The target is a bacterial HPr family phosphocarrier protein.

Target sequence: MVRFEFLIKDPAGLLPEAAGKLVKEAIHCTSKVRIRKGEKSGDAKLIFHVLSLSAKAGDTLELLVEGEKEQEEAARLKEFAEANM

Starting nanobody, numbered sequentially along the chain rather than by an antibody scheme: EVQLVESGGGLVQPGGSLRLSCAASGRTSSIVGMAWFRQAPGQEREFVAGIVESVNFILYADSVRGRFTNSRDNSKNTLYLQMNSLRAEDTAVYYCAATTRRSGMNLMSESSYDYWGQGTLVTVSS

In silico complex, binder last:
Amino acid sequence: MVRFEFLIKDPAGLLPEAAGKLVKEAIHCTSKVRIRKGEKSGDAKLIFHVLSLSAKAGDTLELLVEGEKEQEEAARLKEFAEANM
Amino acid sequence: EVQLVESGGGLVQPGGSLRLSCAASGRTSSIVGMAWFRQAPGQEREFVAGIVESVNFILYADSVRGRFTNSRDNSKNTLYLQMNSLRAEDTAVYYCAATTRRSGMNLMSESSYDYWGQGTLVTVSS
């Protein structure tokens, strides 16, 4: 299992458009991908799970990637999140 | 209950275009997601395109991205699939599907959808 954190930099927070981009990247992973904000967690491949976190500017989110290709898929997701969130 | 009726299938030449319609009726206000799937002879049914309009989330299979456009007319409760640059590989029965469940919804998974139309045949052949 690979885990990493990223900061929500967008002043509007994690709006549906940004959440949708993240979900699309997670869907292309063969690994299980979970997303967490504090005590709240969900499946990063499910759009309503990601939106229910209600992430705002300045919040730190954690991604947890577990599968056969977890190393390369986590690296890809981390690069995507840092560039787009 | 939700009923779905597909229309617009037919015979078209490679490179041509076709527009499919899926008319929803019944308890349509309960629909949270809709999708198109297709099944070629001897093959498993595969995801084509899906939409969760309330949050403007639209997803396409890689094989159709850039050629197919999924859209919805809320005033008519109708889902459209505009298919451009058609290829022989696009020949299939196309199914419209809908779900009323938010929990666990994966747009690409058949198991997410409880309501299905009867299908409309698209044949791409010269």

All structures and binding effects described here were computed, not measured, and remain predictions.

## Candidate 1

Gly104Asp + Met108Arg, both in the binder's CDR3, gave a much higher predicted affinity than the starting sequence. Gly104 had only grazed the target's Leu46 and His49, whereas Asp104 formed a hydrogen bond to His49. Arg108 packed against the target's Ile27, which methionine had scarcely reached. Either gain could have contributed, and the pair became the working design.

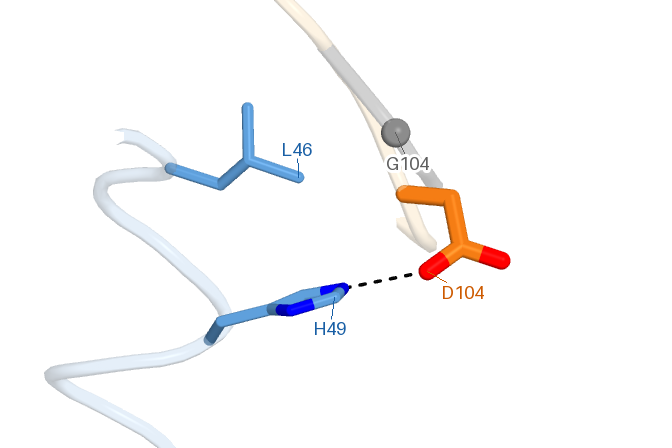
Gly104Asp beside Leu46 and His49, with the old side chain in gray, the new one in orange and target residues in blue. These views use one predicted model apiece and draw its polar contacts as dashes; the text goes by what most predictions agree on, which may be fewer bonds.

## Candidate 2

Arg102Val + Met105Ile was inferior to the working design by the score. Both original CDR3 residues lay against the target's Phe48. Ile105 kept that contact, but Val102 all but lost it. Arginine's long carbon stem can cover an aromatic ring, and valine may have been too short, although the isoleucine could share the blame.

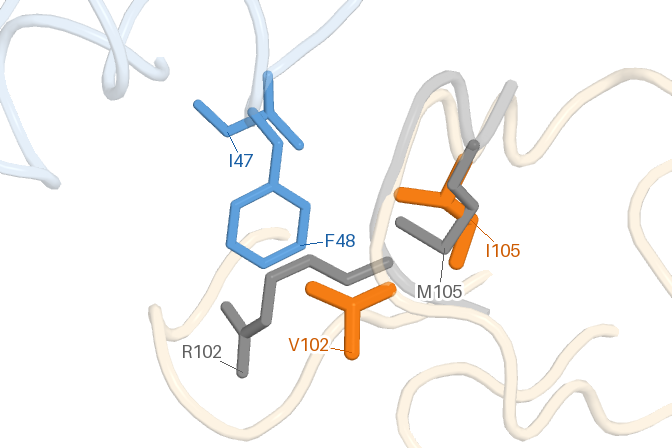
Met105Ile and Arg102Val near the target's Ile47 and Phe48.

## Candidate 3

Phe57Trp + Arg108Leu was predicted to be very harmful. The model could no longer place the binder with confidence, so there were no new contacts to read. Phe57, in CDR2, had nestled against the target's Gly20, Val23, Lys24 and Ile47. A helix glycine leaves room for a ring to lie close, but tryptophan may have been too large. Replacing Arg108, which had rested on the target's Ile27, was an equally possible cause.

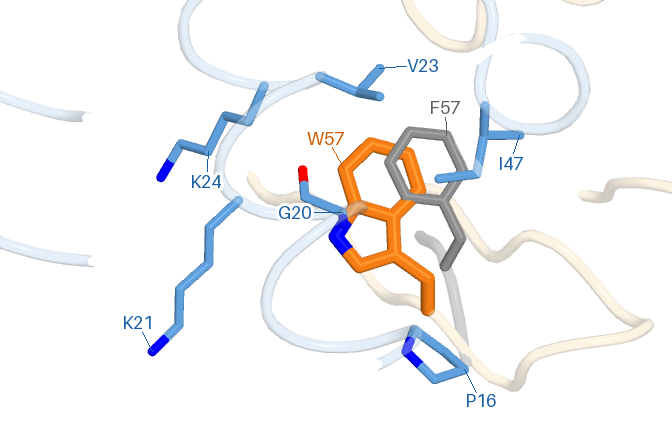
Phe57Trp among the target's Pro16, Gly20, Lys21, Val23, Lys24 and Ile47.

## Candidate 4

Arg108Leu alone lowered predicted affinity sharply. Leucine made no lasting contact with the target, leaving its Ile27 without the arginine's packing. A contact that the working design made between its CDR1 residue Val32 and the target's Phe48 also disappeared. Leucine might seem a natural partner for isoleucine, but a hydrophobic side chain has to reach its partner to be useful, and this one apparently did not.

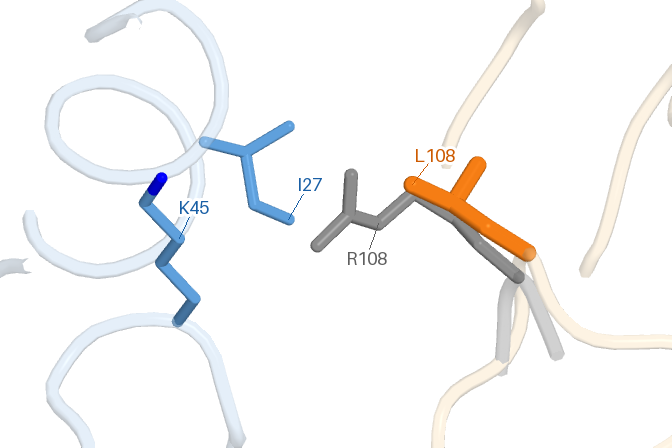
Arg108Leu with the target's Ile27 and Lys45.

## Candidate 5

With Phe57Leu, the binder was far less likely to bind, by the model, and had no reliable placement. Leucine kept the hydrophobic character of the position but gave up the broad, flat ring that had spanned the target's Gly20, Val23, Lys24 and Ile47. Since nothing else changed, the result suggested that this patch needed phenylalanine's size and shape as well as its greasiness.

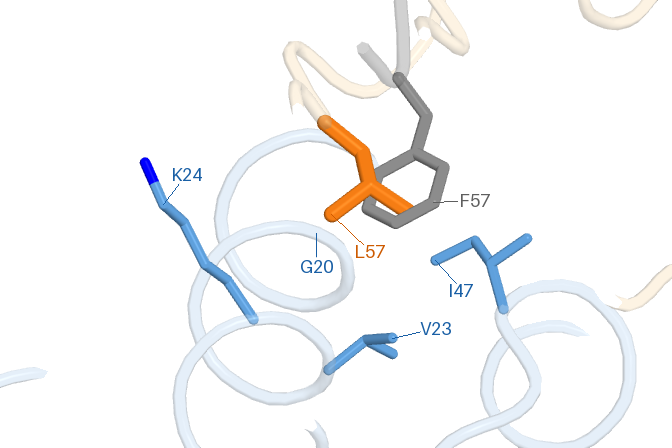
Phe57Leu against the target's Gly20, Val23, Lys24 and Ile47.

## Candidate 6

Met105Ile + Arg108Gln was predicted to destabilize the complex. Ile105 again stayed on the target's Phe48, while Gln108 only brushed the target's Ile27. The penalty was milder than with leucine at 108, perhaps because glutamine retained a trace of the contact. The isoleucine's share of the loss could not be separated out.

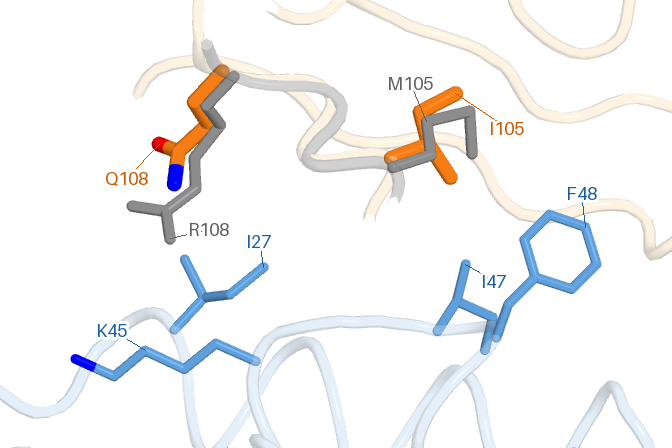
Met105Ile and Arg108Gln with the target's Ile27, Lys45, Ile47 and Phe48.

## Candidate 7

Val55Asn + Phe57Tyr, both in CDR2, scored as far inferior, and the model found no dependable arrangement of the two proteins. Val55 had packed on the target's Pro16 and Leu51, whose side chains offer asparagine no hydrogen bonds. Tyrosine added a hydroxyl to the ring that had fitted the target's Gly20 patch. Burying a polar group without a partner is costly, and either substitution might have incurred that cost.

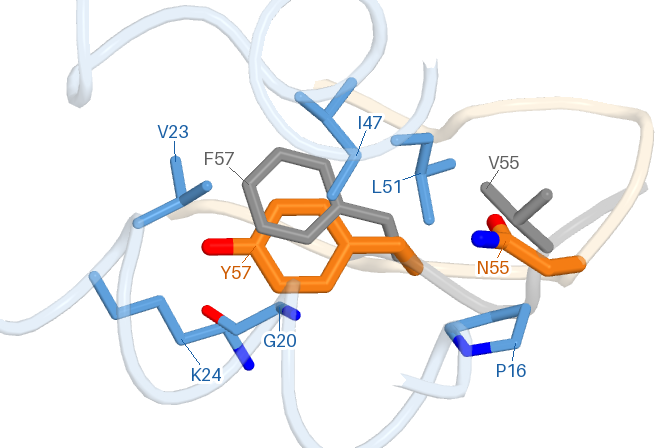
Phe57Tyr and Val55Asn laid onto the earlier design's pose, near the target's Pro16, Gly20, Val23, Lys24, Ile47 and Leu51.

## Candidate 8

Predicted affinity was much lower for Phe57Leu + Arg108Met. The binder's position again became uncertain. This candidate removed the ring from the target's Gly20 patch and restored the methionine that had originally made little contact with the target's Ile27. Phe57Leu had been just as disruptive by itself, so little could be learned about position 108.

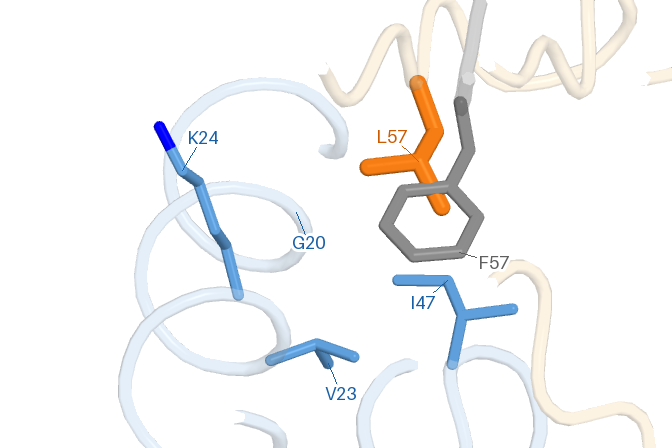
Phe57Leu beside the target's Gly20, Val23, Lys24 and Ile47.

## Candidate 9

Val32Tyr + Val52Ser was predicted to destabilize the complex severely. These valines, from CDR1 and CDR2 respectively, had both pressed against the target's Phe48, and the variant yielded no trustworthy structure of the complex. Tyrosine may have crowded the ring, or serine may have removed nonpolar surface that it needed.

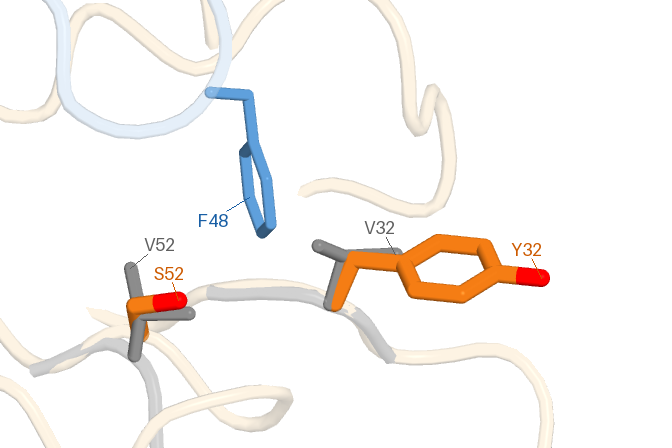
Val52Ser and Val32Tyr laid onto the earlier design's pose, around the target's Phe48.

## Candidate 10

The model judged Thr100Val + Arg108Met much less likely to bind. Position 100, in CDR3, had no persistent target contact as either threonine or valine. Met108 had none either, so the packing on the target's Ile27 was gone. That agreed with the leucine and glutamine results and pointed to arginine's reach, although an indirect effect of Val100 on the loop remained possible.

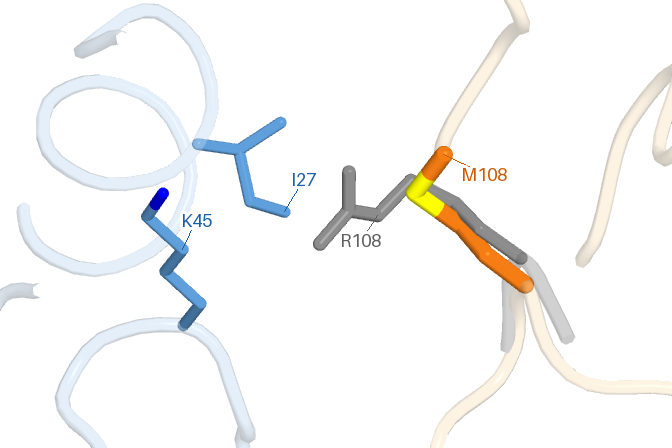
Arg108Met with the target's Ile27 and Lys45.

## Candidate 11

Val32Trp + Met105Val was strongly harmful in the prediction. Trp32 still packed on the target's Phe48, but Val105 left that ring and only skimmed the target's Leu46. A larger residue in CDR1 thus did not make up for a smaller one in CDR3, and its bulk may itself have been a problem.

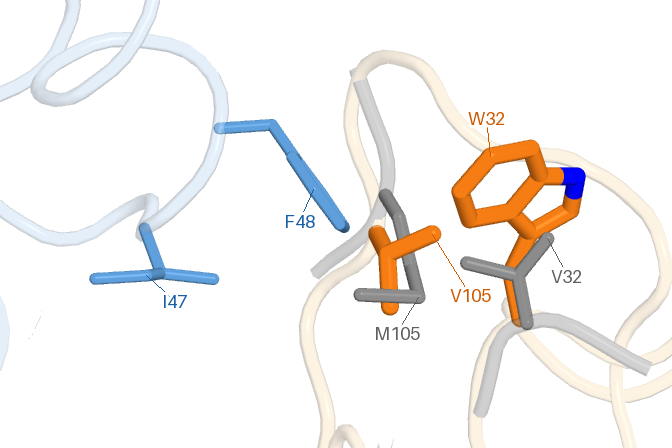
Met105Val and Val32Trp near the target's Ile47 and Phe48.

## Candidate 12

Val52Leu + Phe57Tyr came out far inferior by the score, with no well-defined binding position. Both substitutions were chemically modest, adding a carbon beside the target's Phe48 and a hydroxyl at its Gly20 patch. Closely packed sites may have no room for even such small additions. Both candidates containing Tyr57 had now fared badly, but each also carried a second substitution.

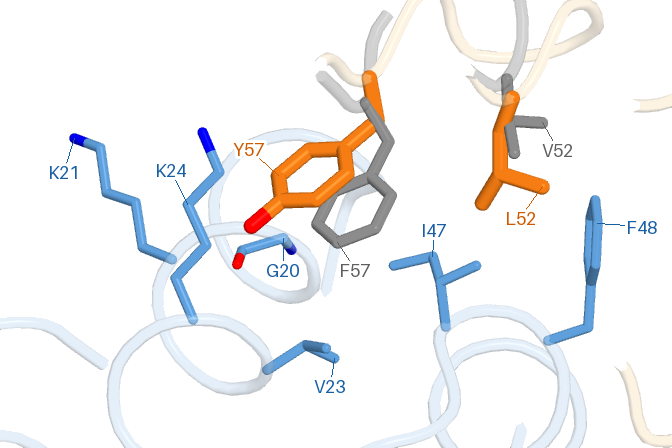
Phe57Tyr and Val52Leu laid onto the earlier design's pose, by the target's Gly20, Lys21, Val23, Lys24, Ile47 and Phe48.

## Candidate 13

Met105Leu was predicted to be helpful. Leucine packed on the target's Phe48 just as methionine had, so the contacts did not explain the gain. Leucine has fewer rotatable bonds to immobilize on binding, and it branches farther from the backbone than isoleucine or valine, which may have suited the ring better. It joined Asp104 and Arg108 in the working design.

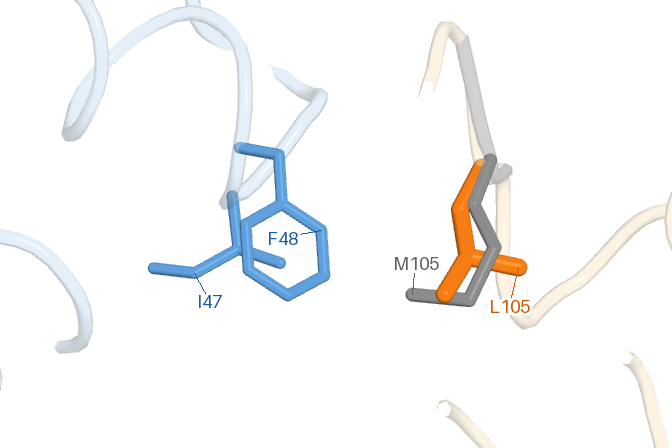
Met105Leu beside the target's Ile47 and Phe48.

## Candidate 14

Val52Ser + Arg102Leu caused a large drop in predicted affinity, and the model failed to settle on a complex. Two of the side chains packed around the target's Phe48 were shortened at once, and one became polar. Both positions had appeared in earlier unfavorable pairs, but neither had been changed alone, so the loss could not be assigned to one.

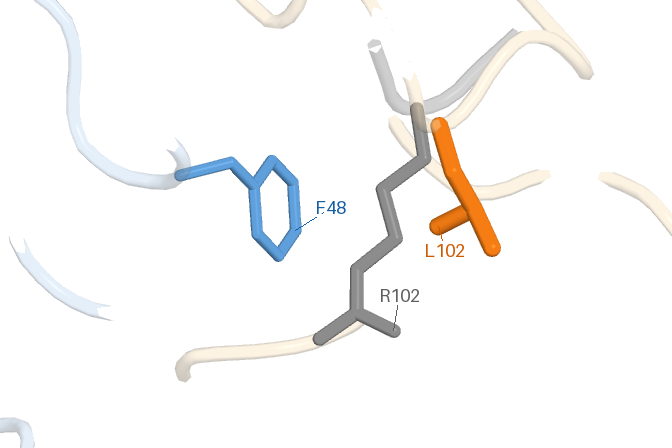
Arg102Leu laid onto the earlier design's pose, next to the target's Phe48.

## Candidate 15

Asp104Gly, a return to the starting residue, made binding less likely by the model. The hydrogen bond to the target's His49 vanished, leaving only glancing contact with that residue and Leu46. This reversal isolated one half of candidate 1 and showed that aspartate contributed in its own right, probably through that bond. Asp104 was retained.

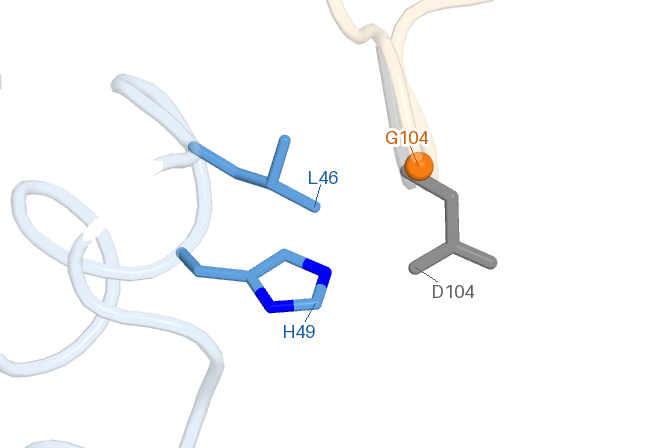
Asp104Gly with the target's Leu46 and His49.

## Candidate 16

Glu53Pro + Asn106Asp was predicted to stabilize the complex. Position 53, in CDR2, made no sustained target contact before or after, and Asp106, in CDR3, packed on the target's Leu46 as asparagine had. The new feature lay elsewhere, in a hydrogen bond from the binder's framework residue Asp62 to the target's His28. Proline may have stiffened its loop, or aspartate's charge may have suited the target's nearby Lys45, but the contacts established neither explanation. Both substitutions entered the working design.

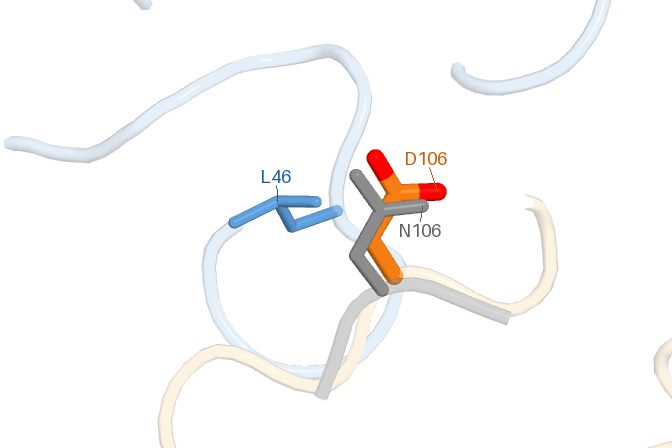
Asn106Asp next to the target's Leu46.

## Candidate 17

Asp104Trp was inferior by the score. Tryptophan packed against the target's Leu46 and His49 but gave up the hydrogen bond to the histidine. With both a smaller and a much larger residue falling short of aspartate, the polar interaction appeared to be worth more here than filling space. The working design stayed unchanged.

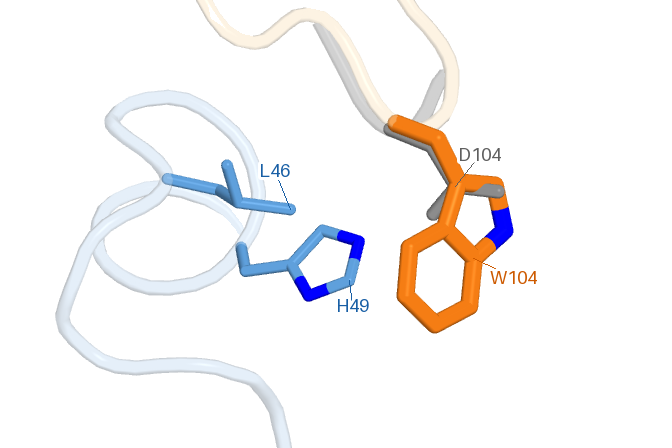
Asp104Trp against the target's Leu46 and His49.

## What this target wants from a binder

The best design was candidate 16, which carried Glu53Pro + Gly104Asp + Met105Leu + Asn106Asp + Met108Arg. Its interface was modelled with confidence, and its predicted affinity was much higher than that of the starting nanobody.

Final sequence: EVQLVESGGGLVQPGGSLRLSCAASGRTSSIVGMAWFRQAPGQEREFVAGIVPSVNFILYADSVRGRFTNSRDNSKNTLYLQMNSLRAEDTAVYYCAATTRRSDLDLRSESSYDYWGQGTLVTVSS

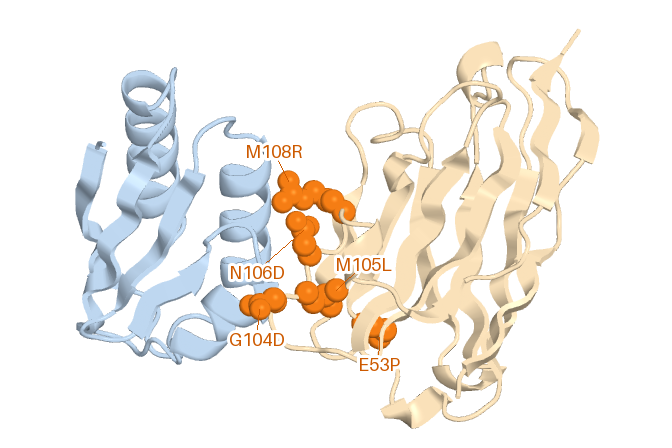
The whole final complex, with the target in pale blue, the binder in pale orange and side chains that differ from the start as orange spheres.

The predictions favored closely fitted packing at two places. One was the target's Gly20, Val23, Lys24 and Ile47, covered by the binder's Phe57, for which no replacement tried was successful. Nearby, the binder's Val55 supplied a small hydrophobic side chain for Pro16 and Leu51, and its Ile58 made a backbone hydrogen bond to Lys24. The other was the target's Phe48, surrounded by the binder's Val52, Arg102 and Leu105. Leucine was preferred to methionine at 105, while the case for keeping Val32, Val52, Val55 and Arg102 rested on paired substitutions only.

Around these patches, the model favored a hydrogen-bonding aspartate at binder position 104 for the target's His49, and a long arginine at 108 to reach its Ile27. The binder's Leu59 also packed on Ile27, and its framework residues Asp62 and Arg65 hydrogen-bonded to His28. Pro53 and Asp106, the latter lying on the target's Leu46, were supported only as a pair.

The predictions argued against trading Phe57's ring for leucine, shortening Arg108, or exchanging Asp104's hydrogen bond for bulk. More tentatively, they disfavored enlarging Phe57, adding polar groups to the nonpolar patches, and crowding or pulling away from the target's Phe48.